The surface that this nanobody covers on its target, a LamG domain-containing protein, is a stretch of β-strands bordered by loops. Aromatic and aliphatic side chains lie exposed there, alongside lysines, an arginine and a pair of aspartates. Every structure and outcome described here comes from a structure prediction model, and no binding has been measured.

Target sequence: MEFWVKKDKIQWNDGLIEVLVNLTSKNKNGSIFIVKDSDNKLKFFHVLLGKGRTNVELDVSDLSSSETHHIAATWSVSKKETALYIDGGKKIAKSKIKY

Starting nanobody: QVQLQESGGGLVQAGGSLRLSCAASAATFILYDFGWYRQAPGKERAAAAAADADGGTSAADSVKGRFTISRDNAKNTVYLQMNSLKPEDTAVYYCAAPGISGSSRDYWGQGTQVTVSS

In silico complex, binder last:
Amino acid sequence: MEFWVKKDKIQWNDGLIEVLVNLTSKNKNGSIFIVKDSDNKLKFFHVLLGKGRTNVELDVSDLSSSETHHIAATWSVSKKETALYIDGGKKIAKSKIKY
Amino acid sequence: QVQLQESGGGLVQAGGSLRLSCAASAATFILYDFGWYRQAPGKERAAAAAADADGGTSAADSVKGRFTISRDNAKNTVYLQMNSLKPEDTAVYYCAAPGISGSSRDYWGQGTQVTVSS
Repeated sequence: MEFWVKKDKIQWNDGLIEVLVNLTSKNKNGSIFIVKDSDNKLKFFHVLLGKGRTNVELDVSDLSSSETHHIAATWSVSKKETALYIDGGKKIAKSKIKY
Repeated sequence: QVQLQESGGGLVQAGGSLRLSCAASAATFILYDFGWYRQAPGKERAAAAAADADGGTSAADSVKGRFTISRDNAKNTVYLQMNSLKPEDTAVYYCAAPGISGSSRDYWGQGTQVTVSS
């Protein structure tokens, strides 16, 4: 999935939680979140309730709130990999799915 | 911003039961582990029970078999069922959500008083 965060829509370094994506299944057994957390990291969570969860994170405290930023997040069961990309790969994080 | 609010405390006779509730104001509720902690007069705050985000639960040895933690993800609520209460269970009970990572903020409720009379 991918999307743009327009300039002046978010403060990247304010220590507050901002939920950018919340795709929760009807029965709440599976969820996808993209969250700027209280530690000023952007976190991509893939959650299977009762099985486990996997996340990747990037420090976003240095992003300018006066600029528009591109966010991309990928999830592959076959590769057992999650990834988070900012601004076409200026920041990248990857993690293995642990379930 | 995560806000936790406990309810259900009160005065109860020994051998009785109480159910505590912790309402969480967070769209991210399912990402957190939760715990119930208690602080008796003159003692340090200690863990009583925990429920992880993956469905695992645990309880301290002093309350094992008597206290049961549960969570309702649909209602964003954590419960502590307390049975066979004893005077030594008298304490302020706190709901807490540890930070998702070591650099993340922990969240605590204001506490609810439980008093068990003999």

Residues are numbered sequentially along each chain, without an antibody numbering scheme. At the outset, the binder's CDR1 loop lies over target Phe33 and Phe45, while CDR3 reaches Phe45 and the polar group of Asp37, Ser38, Asp39 and Lys43. Each trial mutates the best binder so far, called the parent sequence, and is judged against it.

The first trial is Ile100→Glu, at a CDR3 residue that rests against target Phe45. Predicted binding is greatly reduced, and the model cannot place the variant reliably. A likely reason is that a carboxylate loses favorable hydration beside an aromatic face and gains little in return.

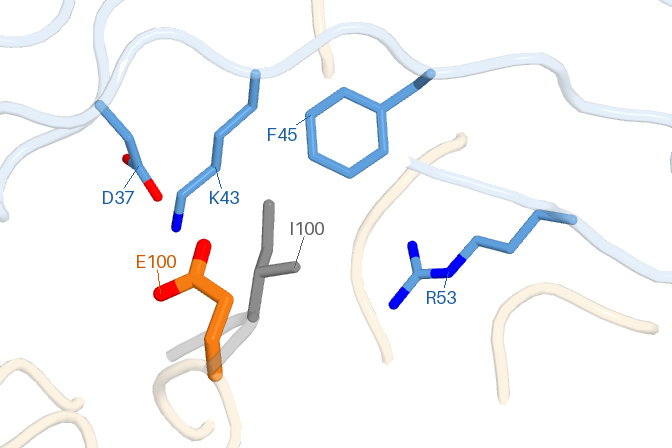
Ile100→Glu laid onto the parent's pose, with the old side chain gray, the new one orange, and target Asp37, Lys43, Phe45 and Arg53 blue. The close-ups each come from a single predicted structure, whose polar contacts are dashed; only those that persist from model to model count as bonds in the text.

Ile100→Thr/Ser103→His/Ser104→Trp/Tyr107→Arg alters much of CDR3. In the parent sequence, Ile100 and Tyr107 lean on target Phe45 and Ile17 respectively, Ser103 hydrogen-bonds to target Asp39, and Ser104 to target Asp37 and Lys43. The variant is a far poorer predicted binder, with no dependable orientation. Lost nonpolar contact and crowding at the serine sites are both plausible causes.

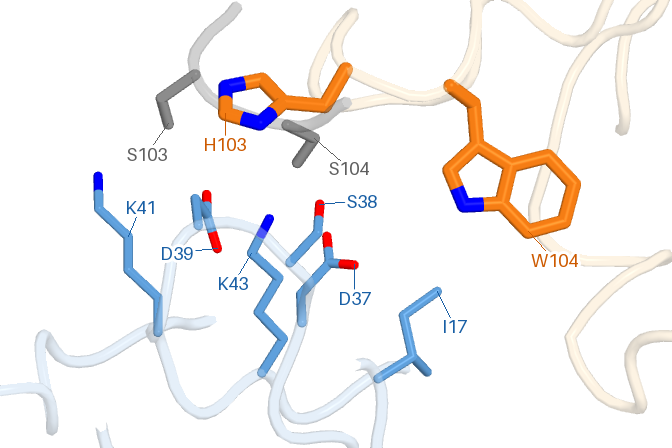
Ser104→Trp and Ser103→His laid onto the parent's pose, near target Asp37, Ser38, Asp39 and Lys43.

Next comes Thr28→Val/Ile30→Tyr/Tyr32→Phe/Ser103→Thr. In CDR1, Thr28 and Ile30 both contact target Phe33, and Tyr32 grazes target Ile17, Asp37 and Arg53; in CDR3, Ser103 bonds to target Asp39. This combination is predicted to bind much worse, and its placement is uncertain. A rigid tyrosine ring may fit poorly at position 30, but the trial isolates no single mutation.

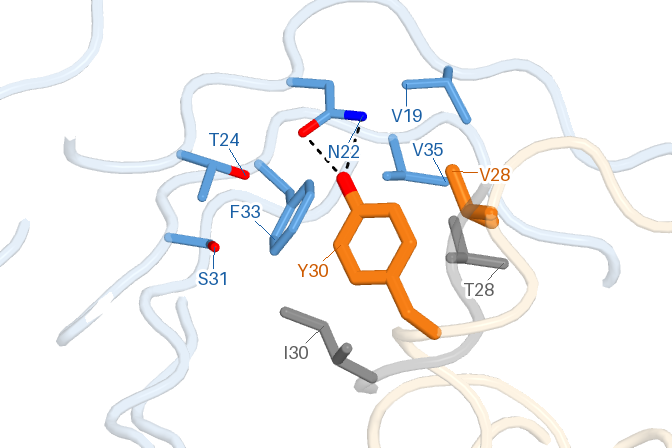
Ile30→Tyr and Thr28→Val, with target Asn22, Thr24, Ser31 and Phe33.

Ile100→Asp returns to the side chain that meets target Phe45. Predicted binding is sharply reduced, and no well-defined complex emerges. Since two acids of different length behave alike, charge at a nonpolar contact seems the likelier problem, perhaps aggravated by nearby target Asp37.

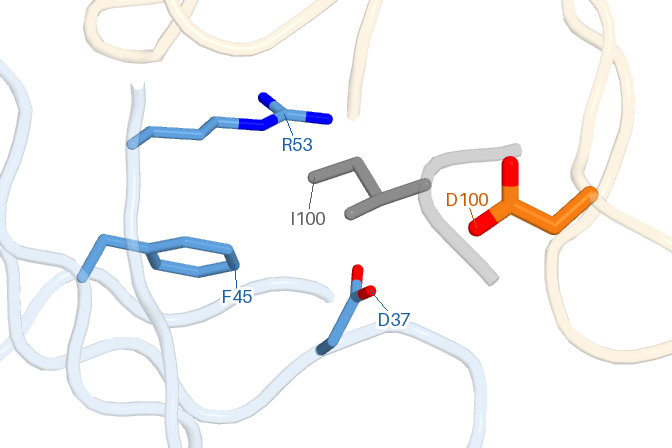
Ile100→Asp laid onto the parent's pose, beside target Asp37, Phe45 and Arg53.

In CDR2, Asp54→His replaces a residue that only brushes target Gly50, Gly52 and Arg53. The result is a much poorer predicted binder that the model cannot position with certainty. Such light contacts do not explain so large an effect, although the aspartate may offer a longer-range attraction to the target's arginine.

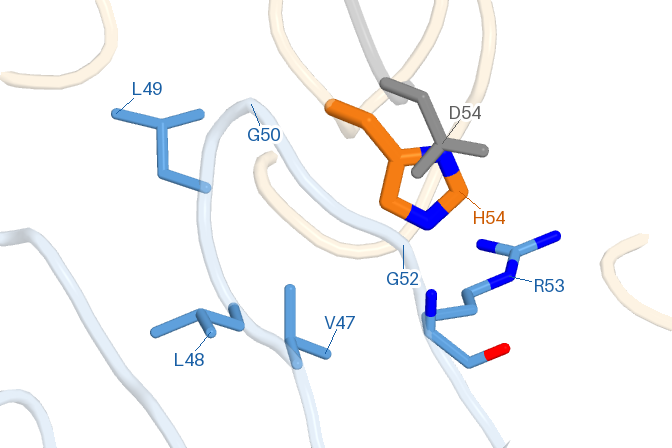
Asp54→His beside the target segment from Val47 to Arg53.

The sixth trial is Ile30→Asp/Tyr32→Lys/Ser103→Asn/Arg105→Lys. Ile30 lies against target Phe33, Tyr32 sits at the fringe of the interface, Ser103 bonds to target Asp39, and the backbone of Arg105 bonds to target Ser38. The variant is predicted to bind far worse. Its contacts cannot be read reliably, but two new charges in CDR1 could be costly so near the target's nonpolar side chains.

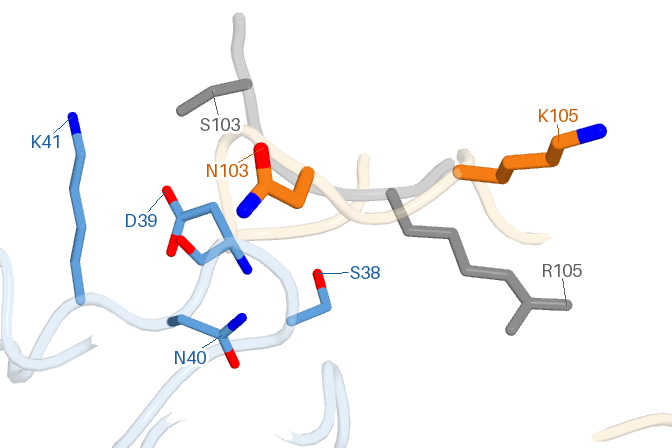
Ser103→Asn and Arg105→Lys laid onto the parent's pose, with target Ser38, Asp39, Asn40 and Lys41.

Leu31→Ala shortens a CDR1 residue that touches both target Phe33 and Phe45 while its backbone hydrogen-bonds to target Arg53. Predicted binding is severely reduced, leaving no trustworthy arrangement of the two proteins. Alanine retains the same backbone groups, so the loss probably lies in the hydrocarbon that spans the two rings.

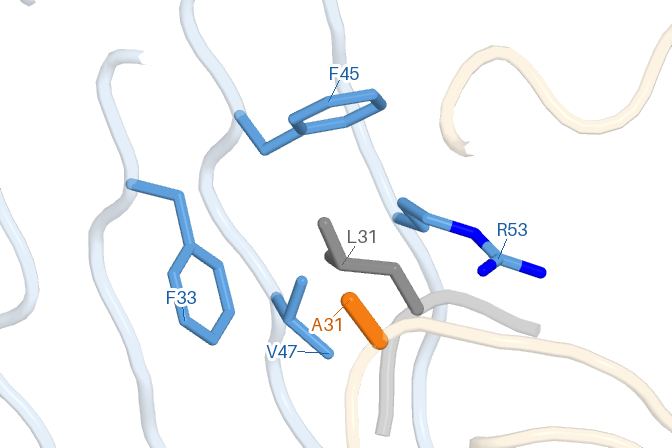
Leu31→Ala among target Phe33, Phe45, Val47 and Arg53.

Ser101→Tyr changes a CDR3 residue that hydrogen-bonds to target Asp39 and Lys43. It yields a far poorer predicted binder whose position is unresolved. Tyrosine also has a hydroxyl, but carries it much farther from the backbone, presumably beyond the spot where those partners can meet it.

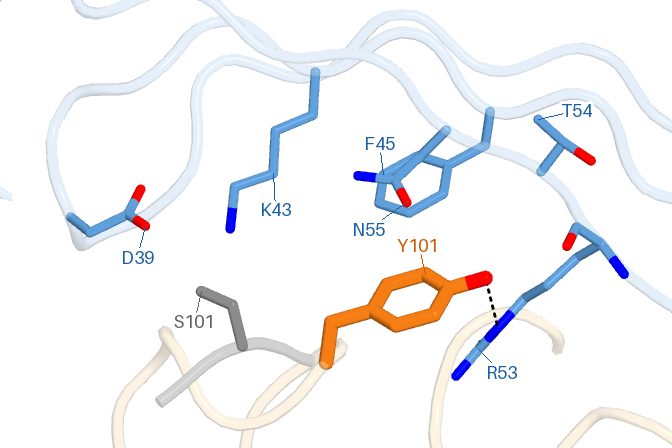
Ser101→Tyr, with target Asp39, Lys43, Phe45 and Arg53.

Ile100→Leu exchanges the side chain on target Phe45 for its isomer. Predicted binding is improved, and this variant replaces the starting design as the parent sequence. Leucine keeps the contact with Phe45, and binder Ser103 now nestles against target Asp39 as well as bonding to it. Moving the branch point outward may let CDR3 settle more closely while preserving the nonpolar character that the acids lack.

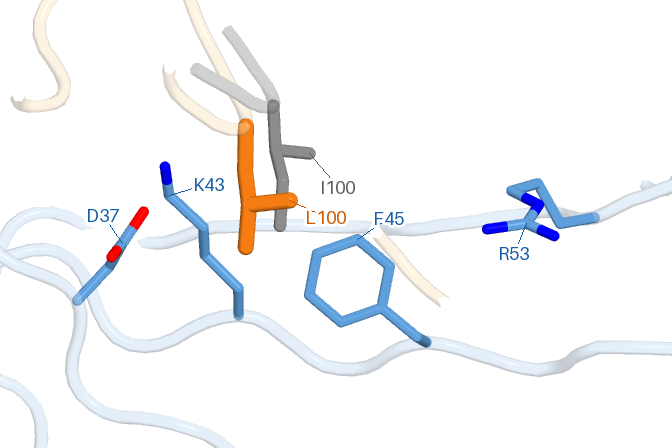
Ile100→Leu, with target Asp37, Lys43, Phe45 and Arg53.

Ser101→Arg is the next mutation at the serine that links target Asp39 and Lys43. The variant is predicted to bind much worse, and no settled complex is found. Arginine could in principle pair with the aspartate, yet it fares like tyrosine, which suggests that this site needs a short side chain.

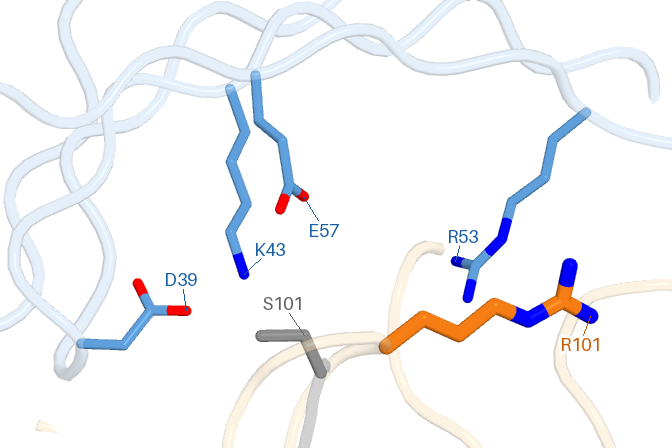
Ser101→Arg, with target Asp39, Lys43, Arg53 and Glu57.

Ile30→Arg/Asp52→Gly/Ala53→Val/Ser103→Thr involves all three CDRs. Beforehand, Ile30 contacts target Phe33, Asp52 has no steady partner, Ala53 skims target Arg53, and Ser103 engages target Asp39. The variant is a better predicted binder, and all four mutations are carried forward.

Arg30 now lies against target Thr24, and the backbone of binder Ala27 gains a hydrogen bond to target Asn22. Val53 rests on target Gly52 and forms a backbone-to-backbone hydrogen bond with target Gly50. Thr103 keeps the serine's contacts, although binder Ser104 loses a bond to target Asp39. Glycines leave the target's main chain accessible, so a closer fit of CDR2 may contribute, but the gain belongs to the set as a whole.

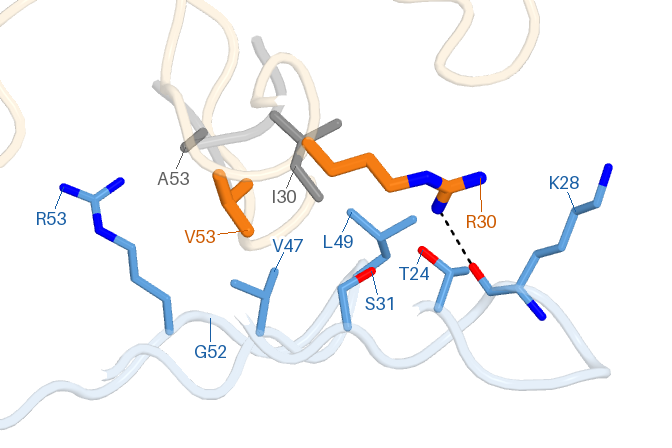
Ile30→Arg and Ala53→Val, with target Thr24, Lys28, Ser31, Gly52 and Arg53.

The twelfth trial is Val53→Ala/Leu100→Ile/Gly102→Ser/Ser104→Thr. Val53 holds target Gly50 and Gly52, while Leu100 meets target Phe45 and, through its backbone, Arg53. Gly102 has no lasting contact, and Ser104 bonds to target Asp37 and Lys43. Predicted binding is greatly reduced, with no reliable geometry. The two reversions may undo earlier gains, while added bulk at positions 102 and 104 could distort CDR3.

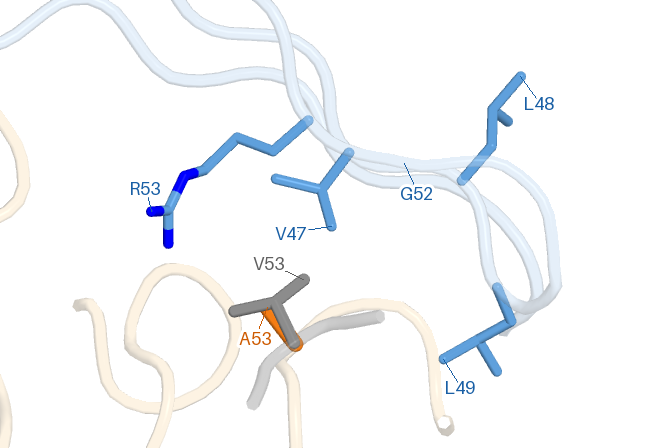
Val53→Ala beside target Val47, Leu49, Gly52 and Arg53.

Tyr32→Phe, now made alone, removes the hydroxyl from a CDR1 ring in glancing contact with target Ile17 and Arg53. This variant is predicted to bind better and becomes the parent sequence. Phe32 sits against Ile17, probably because a wholly nonpolar ring suits that aliphatic neighbor. Both this mutation and Ser103→Thr appear in the third trial, so a poor combination need not condemn each of its members.

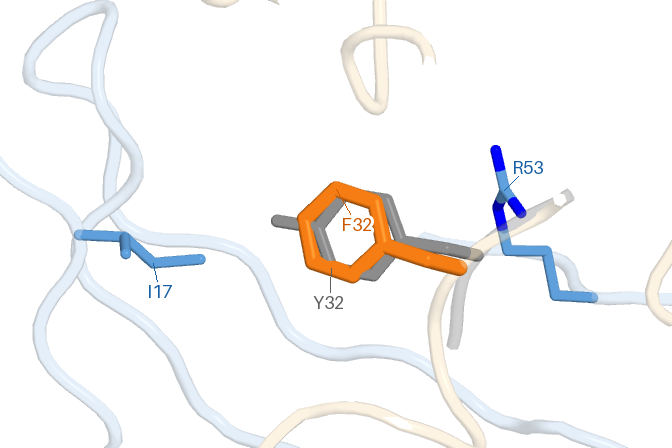
Tyr32→Phe, with target Ile17 and Arg53.

Arg30→Ile/Asp33→Gln/Leu100→Gln/Ser104→Asn follows. In the current parent sequence, Arg30 touches target Phe33 and hydrogen-bonds to target Ser31 and the backbone of Lys28. Binder Asp33 forms a salt bridge with target Arg53, Leu100 covers target Phe45, and Ser104 bonds to target Asp37 and Lys43. A far poorer predicted binder results, without a credible placement. Hydrogen bonding, charge pairing and nonpolar contact are probably all disturbed, and their shares cannot be separated.

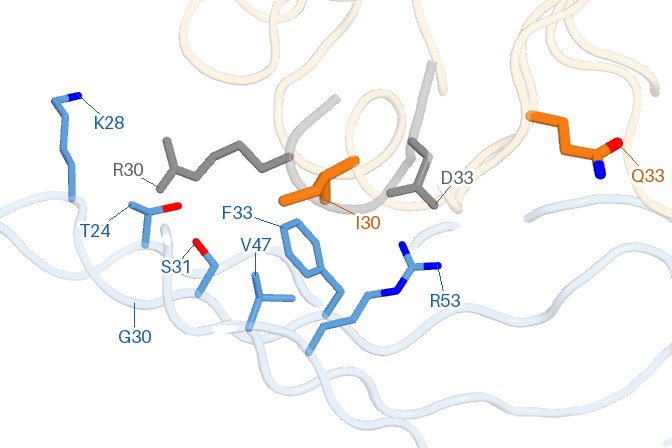
Arg30→Ile and Asp33→Gln, with target Lys28, Ser31, Phe33 and Arg53.

Leu31→Met puts a longer, unbranched chain at the position that spans target Phe33 and Phe45. Predicted binding is much reduced. Methionine nevertheless keeps the leucine's contacts and also reaches target Ile17 and Val35. In CDR2, the backbone bond to target Gly50 passes from Val53 to Asp54, and Val53 gains contact with target Val47 and Arg53. These contacts do not account for the loss; together with the alanine result, it suggests that leucine's particular shape matters.

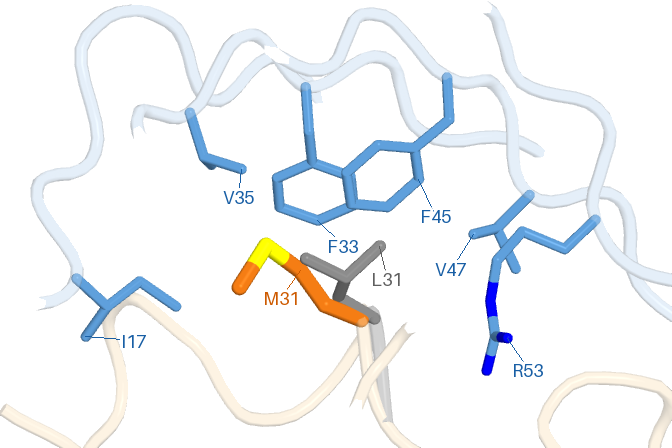
Leu31→Met among target Ile17, Phe33, Val35 and Phe45.

Asp33→Ser replaces the CDR1 carboxylate that pairs with target Arg53. The variant is predicted to bind worse. Serine makes only faint contact with the arginine, and being shorter and neutral, it apparently cannot stand in for the salt bridge.

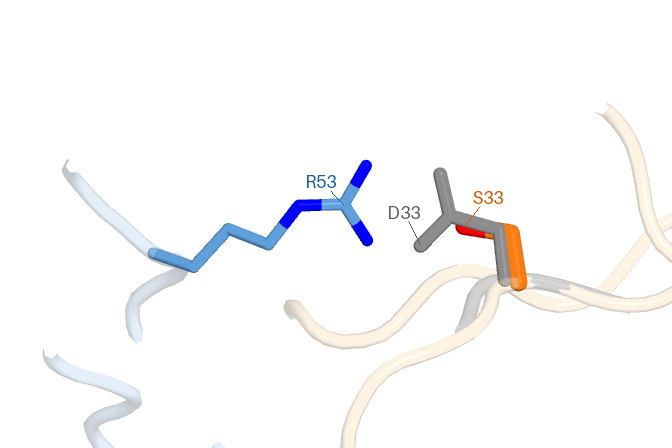
Asp33→Ser opposite target Arg53.

Asp106→Ala removes a carboxylate from CDR3, at a position with no persistent target contact. Predicted binding is essentially unchanged, and the parent sequence is retained. Alanine finds no partner either, consistent with a side chain that contributes little to recognition.

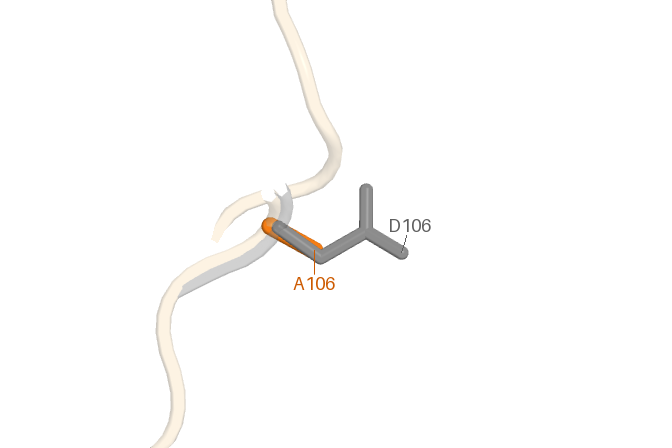
Asp106→Ala, with no target residue near enough to be drawn.

The best design overall is that of the thirteenth trial, which carries Ile30→Arg/Tyr32→Phe/Asp52→Gly/Ala53→Val/Ile100→Leu/Ser103→Thr. It is a far better predicted binder than the starting nanobody, and its interface is modelled with confidence.

Final nanobody: QVQLQESGGGLVQAGGSLRLSCAASAATFRLFDFGWYRQAPGKERAAAAAAGVDGGTSAADSVKGRFTISRDNAKNTVYLQMNSLKPEDTAVYYCAAPGLSGTSRDYWGQGTQVTVSS

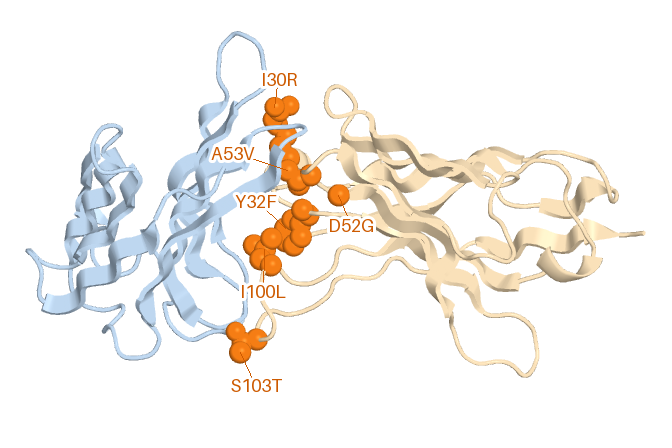
The final complex, with the target pale blue, the binder pale orange, and side chains that differ from the start as orange spheres.

For this target, the predictions favor a closely fitted nonpolar center: binder Leu31 across target Phe33 and Phe45, Leu100 on Phe45, and Phe32 against target Ile17. Shape appears to count as well as hydrophobicity, since leucine is preferred to methionine and alanine at position 31 and to isoleucine at position 100.

Around that center, they favor an acid at binder position 33 to pair with target Arg53, and small hydroxyl-bearing residues at 101, 103 and 104 for target Asp37, Asp39 and Lys43. Binder Arg30, reaching target Lys28 and Ser31, and Val53, against target Gly50 and Gly52, extend the interface, although positions 30, 53, 103 and 104 are tested only in combinations. The changes to avoid, by the same predictions, are an acid at position 100, a bulky residue at 101, histidine in place of Asp54, and loss of the salt bridge at 33.